Fitting a nanobody to a charged helical surface

A protein surface that mixes charged and greasy side chains poses two problems at once. A binder must shield the nonpolar groups from water, yet leave each charge either solvated or paired. The site considered here, on a bacterial Nif11 domain-containing protein, was of this kind: mostly helical, with arginines and glutamates among aliphatic and aromatic residues. The binder was a nanobody, and both chains were numbered sequentially. All structures were computed, and every statement about binding is a prediction from a modelled interface, not a measurement.

Target sequence: MEREAFERFRQRVLEDTALQKALRDTPDTATFLARAVALGAAQGCHFTAEDVQEALREARRAWRERWI

Starting nanobody: QVQLVETGGGLVQPGGSLRLSCAASGFSLIFLIVGWARQVPGKGLEWVSYIDQLREAFYQSSVKGRFTISRDNAKSTVYLQMNSLKPEDTAVYYCARDGGSYSGGSYYYGPDYWGQGTQVTVSS

Co-folded model of the target and the binder:
Amino acid sequence: MEREAFERFRQRVLEDTALQKALRDTPDTATFLARAVALGAAQGCHFTAEDVQEALREARRAWRERWI
Amino acid sequence: QVQLVETGGGLVQPGGSLRLSCAASGFSLIFLIVGWARQVPGKGLEWVSYIDQLREAFYQSSVKGRFTISRDNAKSTVYLQMNSLKPEDTAVYYCARDGGSYSGGSYYYGPDYWGQGTQVTVSS
């Protein structure tokens, strides 16, 4: 349900250098996810760390299927 | 201007090692899957490895244990360390990104930009 909010945020990050820098400098996955959720909320894009992980799992599956 | 540039190919003997680099320009690797595919002579294109934003790496079974993919988001670069190379690894290696596009409530997965390729030749 929150997948579209995450995807909107992801698109904003692709074009926003400040968001990219804030997410690039994280030391681990847990910090990255927590920061993504917080920055997303500040952008009006409300999603959870679980939403991010599910989206990435789907992207990984699609990548594999596209090649094969 | 979006570009992916592969470097690091070359000629090596069986058992040797090479490190491929895929340098991205004109975009950020944040939230993107990046991976490697190869064009083996006489065969079609086959995937080799990919790595997601959470740094989870995946490998084709024939290279698992020998190849290692990694990413350095600060340098906008993805690496493929290839060890214990075999003649069947001879191919042109391409990197590709999967950023997808999100438009009109739809999200499209799959590679959307490719590099020019770098030749890897494993021969005695």
């Amino acid at each position: 349900m929150e997948r579209e909010a995450f995807e909107r945020f992801r698109q904003r990050v692709l074009e926003d250098t400040a968001l990219q820098k804030a997410l690039r400098d994280t030391p681990d996955t847990a910090t990255f996810l927590a920061r993504a959720v917080a920055l997303g909320a500040a952008q009006g894009c409300h999603f959870t760390a679980e939403d991010v992980q599910e989206a990435l799992r789907e992207a990984r599956r699609a990548w594999r299927e596209r090649w094969i | 201007q979006v570009q992916l540039v592969e470097t690091g190919g070359g000629l090596v003997q069986p058992g040797g090692s090479l490190r491929l680099s895929c340098a991205a320009s004109g975009f950020s690797l944040i939230f993107l899957i990046v991976g490697w595919a190869r064009q083996v002579p006489g065969k079609g294109l086959e995937w080799v490895s990919y790595i997601d934003q959470l740094r989870e790496a995946f490998y084709q079974s024939s290279v698992k244990g020998r190849f290692t993919i990694s990413r350095d988001n600060a340098k906008s670069t993805v690496y493929l360390q290839m060890n214990s190379l075999k003649p069947e690894d001879t191919a042109v290696y391409y990197c590709a990104r999967d950023g997808g596009s999100y438009s009109g409530g739809s999200y499209y997965y799959g590679p959307d930009y490719w590099g020019q390729g770098t030749q890897v030749t494993v021969s005695s």

Each mutant was built on, and compared with, the best design so far, called the reference. The first reference was the starting nanobody, which could not be placed reliably on the target.

F31L changed a CDR1 phenylalanine whose contacts were therefore unknown. Predicted binding was essentially unchanged, and the mutation was not kept. The leucine version also lacked a dependable binding mode, so the comparison said little about what this position preferred.

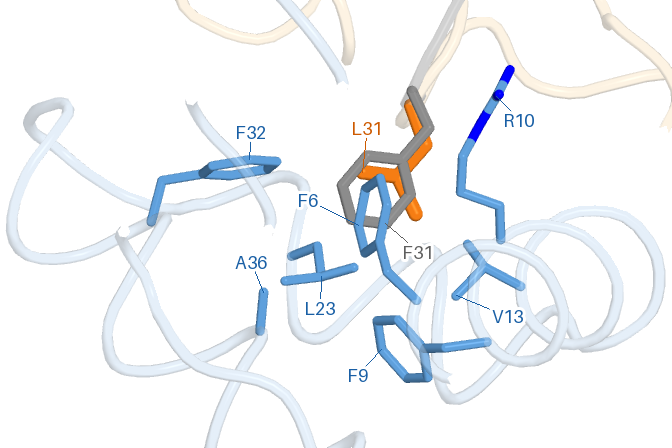
Binder mutation F31L, with the old side chain in gray, the new one in orange, and target residues including F6, F9, V13 and F32 in blue. Dashes in these pictures mark polar contacts in a single prediction; the text goes by what most predictions agree on, which may be fewer bonds.

F27T replaced another CDR1 phenylalanine, likewise without assignable contacts, with a small polar residue. The modelled interaction became much stronger, and this mutant became the reference. The nanobody now had a defined placement, although T27 only grazed target L14. So slight a contact could not explain the gain; removing the ring may have let CDR1 adopt a more suitable shape.

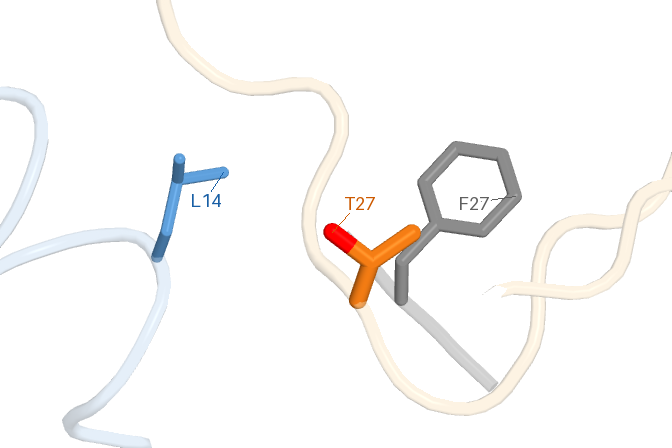
Binder mutation F27T, shown with target L14.

Y102F+P111E altered CDR3 in two places. Binder Y102 had rested against target E4 and hydrogen-bonded to it, while P111 had lain against target W63 and W67. The pair was expected to reduce affinity and was dropped. F102 lay instead against target E7, A55 and E58, and E111 found no consistent partner. Losing the hydroxyl and putting a charge in place of a tryptophan contact were both plausible costs, but their effects could not be separated.

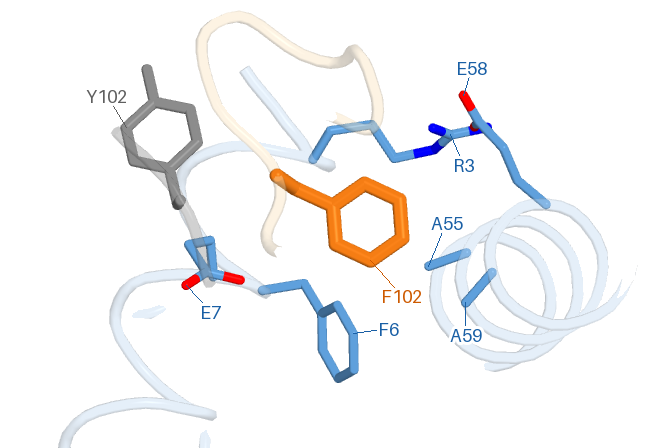
Y102F, with the old binder laid onto the new pose, shown with target residues including E7, A55 and E58.

G100K+Y109I also fell in CDR3. Binder G100 had made a backbone hydrogen bond to target R10. Y109 had hydrogen-bonded to target R3 and E7, covered E58, A59 and A62, and made a backbone hydrogen bond to R66. Predicted binding was reduced, so the reference stood. K100 brought a positive charge close to target R10, and I109 only brushed target A62 and R66. Charge repulsion was a reasonable suspect, though neither mutation was tested alone.

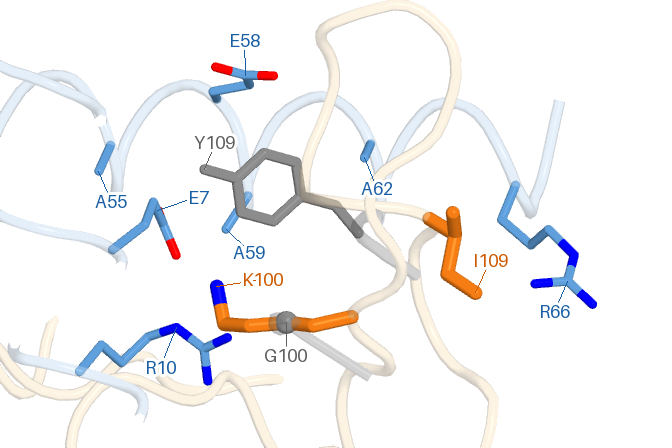
G100K+Y109I, shown with target residues including E7, R10, A62 and R66.

I30L+D112R combined a change of shape in CDR1 with a charge reversal in CDR3. Binder I30 had touched target V13, Q20, L23 and F32, whereas D112 had no persistent contact. Predicted binding improved, and both mutations were carried forward. L30 retained target V13, Q20 and L23 but not F32, and R112 had no lasting partner either. These contacts did not explain the improvement or reveal which mutation produced it.

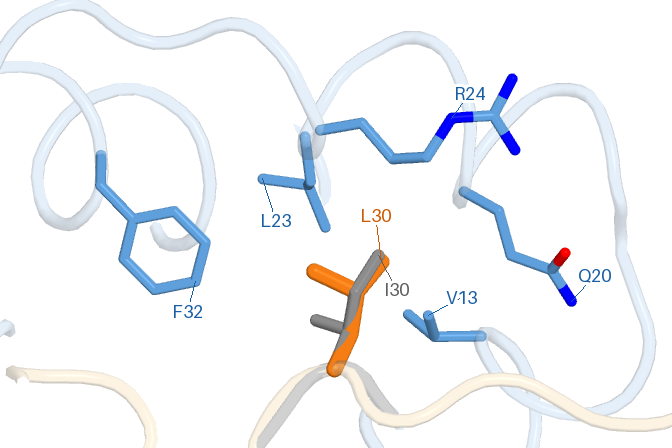
I30L, shown with target V13, Q20, L23, R24 and F32.

L32Y enlarged a CDR1 leucine that had leaned on target R10. The mutant was expected to be a much weaker binder and was discarded. The tyrosine reached target R10 and L14, and binder E56 gained a salt bridge to target R60. However, binder L30 lost target V13, and binder F31 lost target V52. The larger ring probably unseated its neighbours from their hydrophobic contacts.

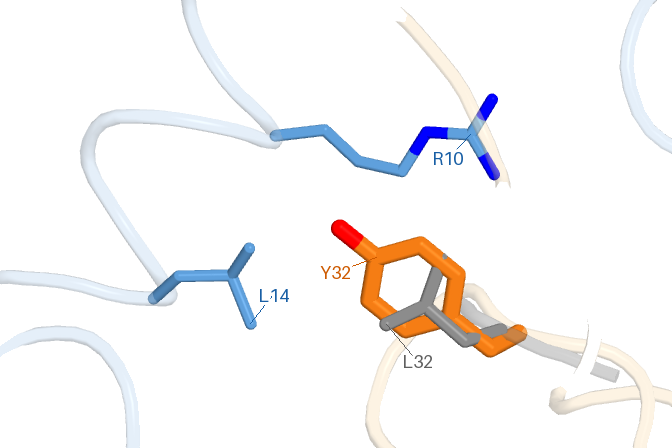
Binder mutation L32Y, shown with target R10 and L14.

Q53G removed a CDR2 side chain that had lain across target F32 and L56. Predicted binding stayed about the same, and glutamine was retained. Glycine made only glancing contact with those residues, but binder L30 and L54 both picked up target F32. The neighbouring leucines may have compensated for the missing side chain.

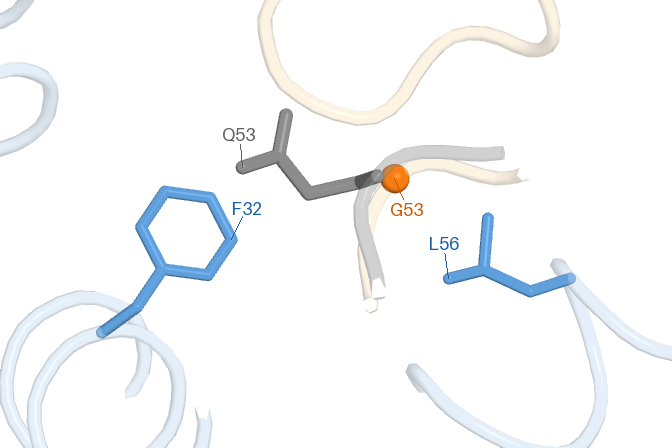
Binder mutation Q53G, shown with target F32 and L56.

Y50L replaced a CDR2 tyrosine that had hydrogen-bonded to the backbone of target R60 and pressed against W63 and R64. The modelled interaction got weaker, so tyrosine stayed. Leucine kept only target W63, which binder W47 now also touched. Having neither the hydroxyl nor the reach of tyrosine, leucine apparently could do only part of its job.

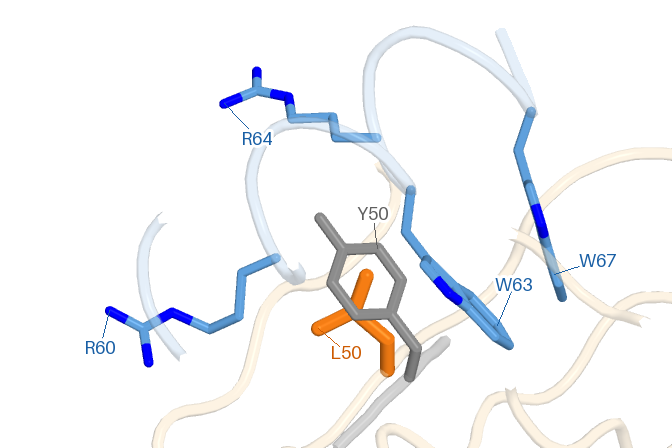
Y50L, shown with target R60, W63, R64 and W67.

F31D put a carboxylate in CDR1. In the current reference, binder F31 sat among target F6, F9, R10, V13, L23, F32, A36 and V52, and made a backbone hydrogen bond to R10. Predicted binding was sharply reduced, and the mutation was rejected. The nanobody could no longer be positioned with confidence. Burying a charge in a largely nonpolar pocket is costly because it must shed its water, and the result suggested that the phenyl ring anchored the complex.

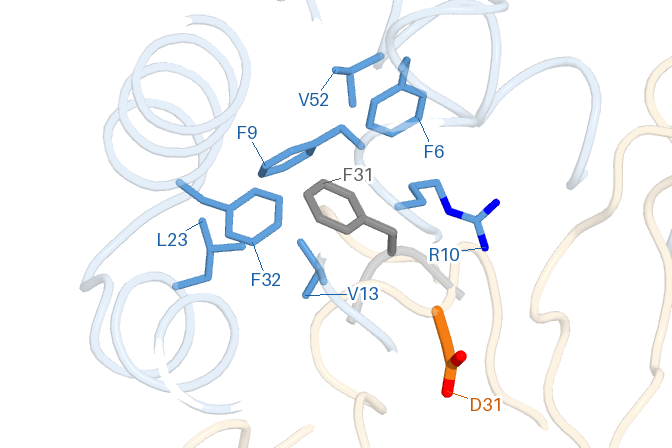
F31D, shown with target F6, F9, R10, V13, L23, F32 and V52.

S28K lengthened a CDR1 serine that had sat against target Q20. This mutation was expected to reduce affinity greatly and was not kept. Lysine merely skimmed target L14 and Q20, while binder F31 lost target A36 and V52. The long, charged side chain may have shifted the loop enough to loosen the ring in its pocket.

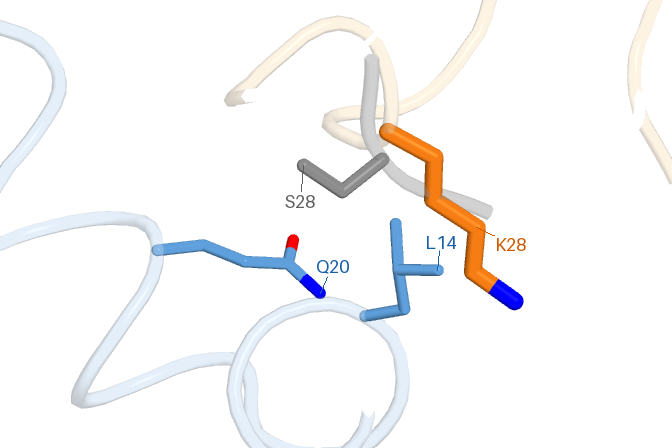
S28K, shown with target L14 and Q20.

F58L changed a CDR2 residue that had only brushed target R64. The modelled interaction was about as strong as before, and the reference was retained. Leucine made the same marginal contact, which suggested that this position lay at the rim, where an aromatic ring added little.

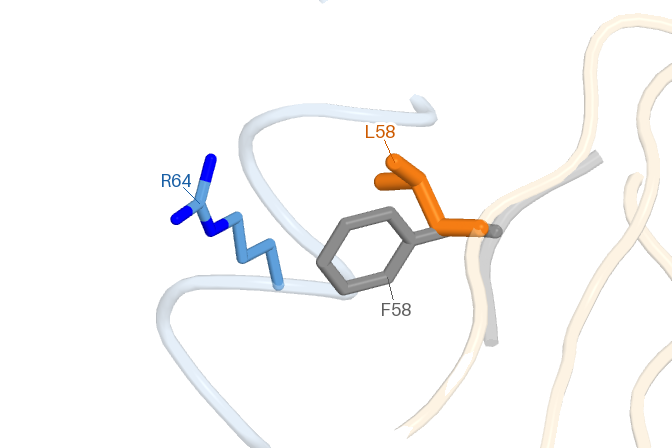
Binder mutation F58L, shown with target R64.

F31I+G105E changed the pocket-filling phenylalanine along with a CDR3 glycine that had no regular target contact. A far weaker binder was predicted, and neither mutation was adopted. I31 reached target F6, R10, V13 and F32 but missed F9, L23, A36 and V52, and the backbone hydrogen bond was gone. E105 found no stable partner. Incomplete filling of the pocket was the likelier cause, although an effect of the glutamate on CDR3 could not be excluded.

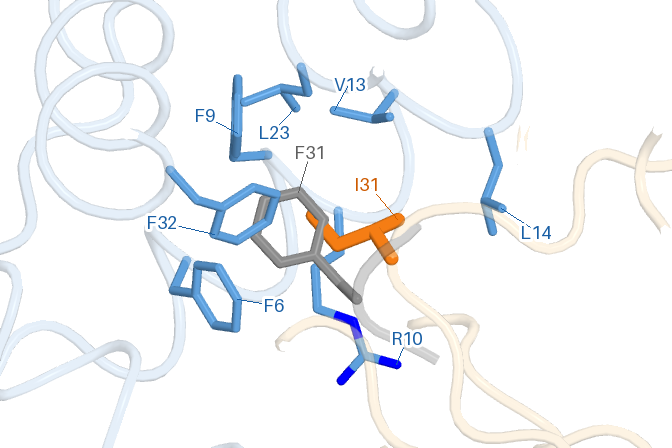
F31I, shown with target residues including F6, R10, V13 and F32.

P111V exchanged the CDR3 proline that lay against target W63 and W67 for a nonpolar residue of similar size. Predicted binding was reduced, and proline remained. Valine still touched both tryptophans, but contacts shifted elsewhere: binder Y109 lost its hydrogen bond to target E7, and binder F31 lost target A36. Proline restricts the backbone, so its value here probably included shaping the loop.

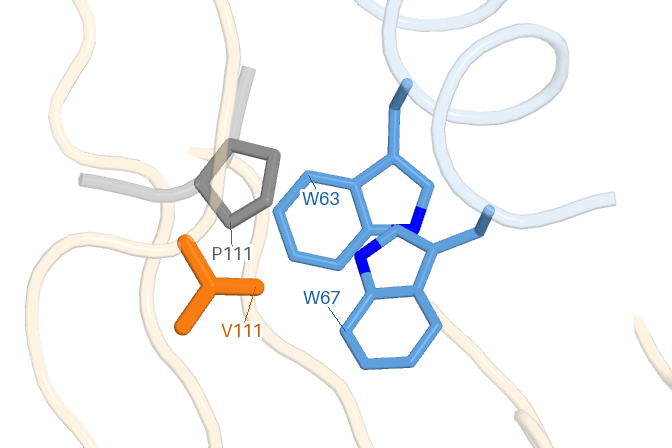
P111V, shown with target W63 and W67.

G110L+P111I changed that proline together with the preceding glycine, which had lightly touched target W63. The modelled interaction got much weaker, and the pair was set aside. L110 grazed target R66, I111 kept only target W67, and binder D98 lost a hydrogen bond to target W63. Two bulky residues may have distorted a bend suited to glycine and proline, though the share of each was unknown.

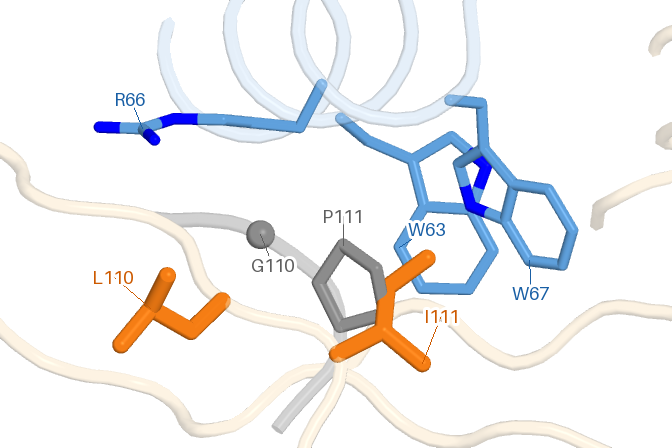
G110L+P111I, shown with target W63, R66 and W67.

Y109S shortened the CDR3 tyrosine that had hydrogen-bonded to target R3, E7 and R66 and covered E58, A59 and A62. It was expected to enhance affinity greatly, and the mutant became the reference. Serine itself hardly reached target A62. Elsewhere, binder L45 met target W67, A96 met target W63, and E56 formed a salt bridge with target R60, although some packing was lost, including binder L32 against target R10. A smaller residue may have let the nanobody settle better against the tryptophans. Since tyrosine was dispensable, the earlier G100K+Y109I result more likely reflected the lysine or a poor fit of isoleucine.

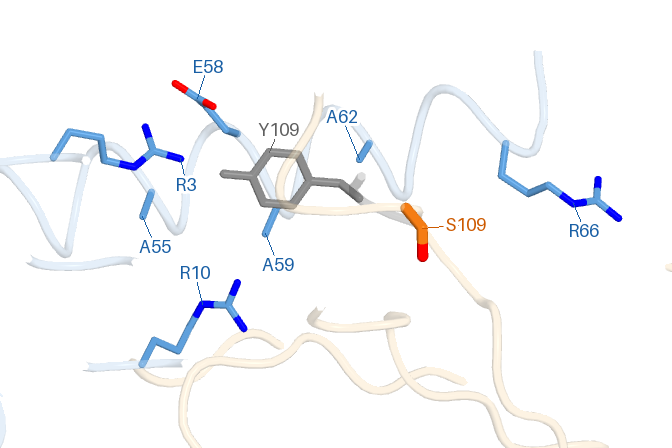
Y109S, shown with target residues including R3, E58, A59, A62 and R66.

Y108G removed the adjacent tyrosine, which had hydrogen-bonded to target E7 and R10 and nestled against them and A55, E58 and A59. Predicted binding fell steeply, so the tyrosine was kept. Glycine made only faint contact with target A59 and A62. Binder Y107 also lost its backbone hydrogen bond to target R10, and binder A37 and A96 lost their tryptophan contacts. Y108 apparently bridged two helical stretches of the target in a way that glycine could not.

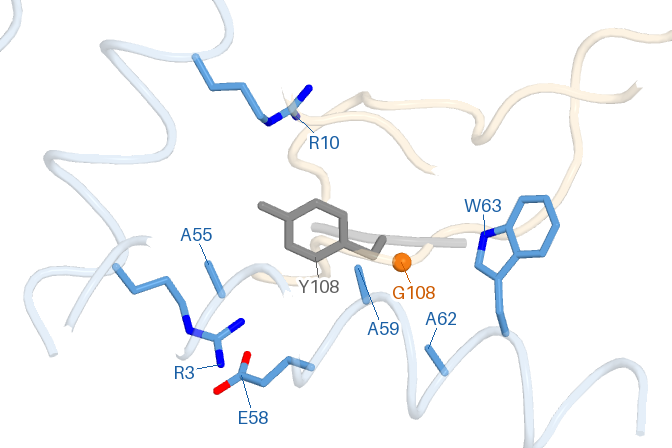
Y108G, shown with target residues including R10, A55, E58, A59 and A62.

F31V put a small branched residue in place of the CDR1 ring, which in this reference touched target F6, F9, R10, V13, L23, F32 and V52. The mutant was expected to bind much more weakly and was not adopted. Valine contacted only target R10, V13 and L14, while binder L30 lost target V13 and Y108 lost its hydrogen bond to target R10. Being nonpolar was evidently insufficient, and valine was probably too short to fill the pocket.

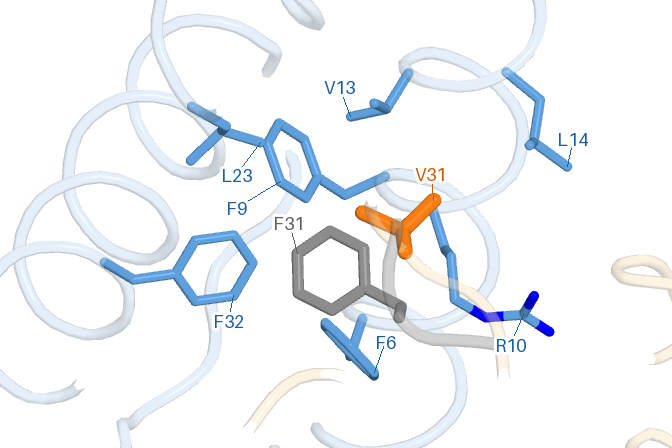
F31V, shown with target F6, F9, R10, V13, L14, L23 and F32.

The best design overall carried F27T+I30L+D112R+Y109S. It had a confidently modelled interface and was expected to be a far stronger binder than the starting nanobody.

Final sequence: QVQLVETGGGLVQPGGSLRLSCAASGTSLLFLIVGWARQVPGKGLEWVSYIDQLREAFYQSSVKGRFTISRDNAKSTVYLQMNSLKPEDTAVYYCARDGGSYSGGSYYSGPRYWGQGTQVTVSS

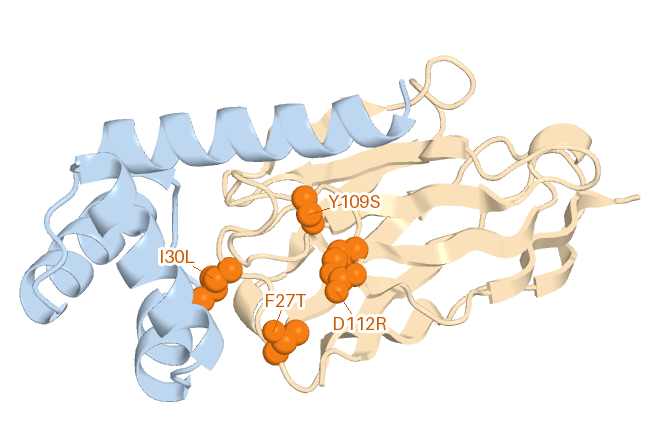
The whole final complex, with the target in pale blue, the binder in pale orange, and side chains that differ from the start as orange spheres.

The predictions favored, above all, a large hydrophobic ring at binder position 31, seated in the pocket formed by target F6, F9, V13, L23, F32 and V52. Once the nanobody had a defined placement, every mutant lacking this phenylalanine fared much worse. Around it they favored modest side chains: T27, S28, and leucines at binder positions 30 and 32, although L30 was tested only together with R112.

A second region centred on target W63 and W67. In the final model, binder I33, Y50, A96 and P111 contacted the first tryptophan, and framework residues A37, L45, W47 and W114 surrounded the second. Tyrosine was preferred over leucine at 50, and proline over valine at 111. Several target charges had polar partners: binder D52 and E56 paired with target R60, binder Y108 hydrogen-bonded to target E7 and R10, and binder G100 and Y107 added backbone hydrogen bonds to that arginine. The predictions favored a full tyrosine at 108 but a small serine at 109, while binder positions 53 and 58 tolerated the substitutions tried.

The changes to avoid, on this computed evidence, were a charged or undersized residue at binder position 31, bulk at 27, 28 or 32, loss of Y50, Y108 or P111, and possibly a positive charge beside target R10. A well-connected side chain was not always an asset, as the neighbouring tyrosines showed, so each mutation had to be judged by what happened across the whole modelled interface.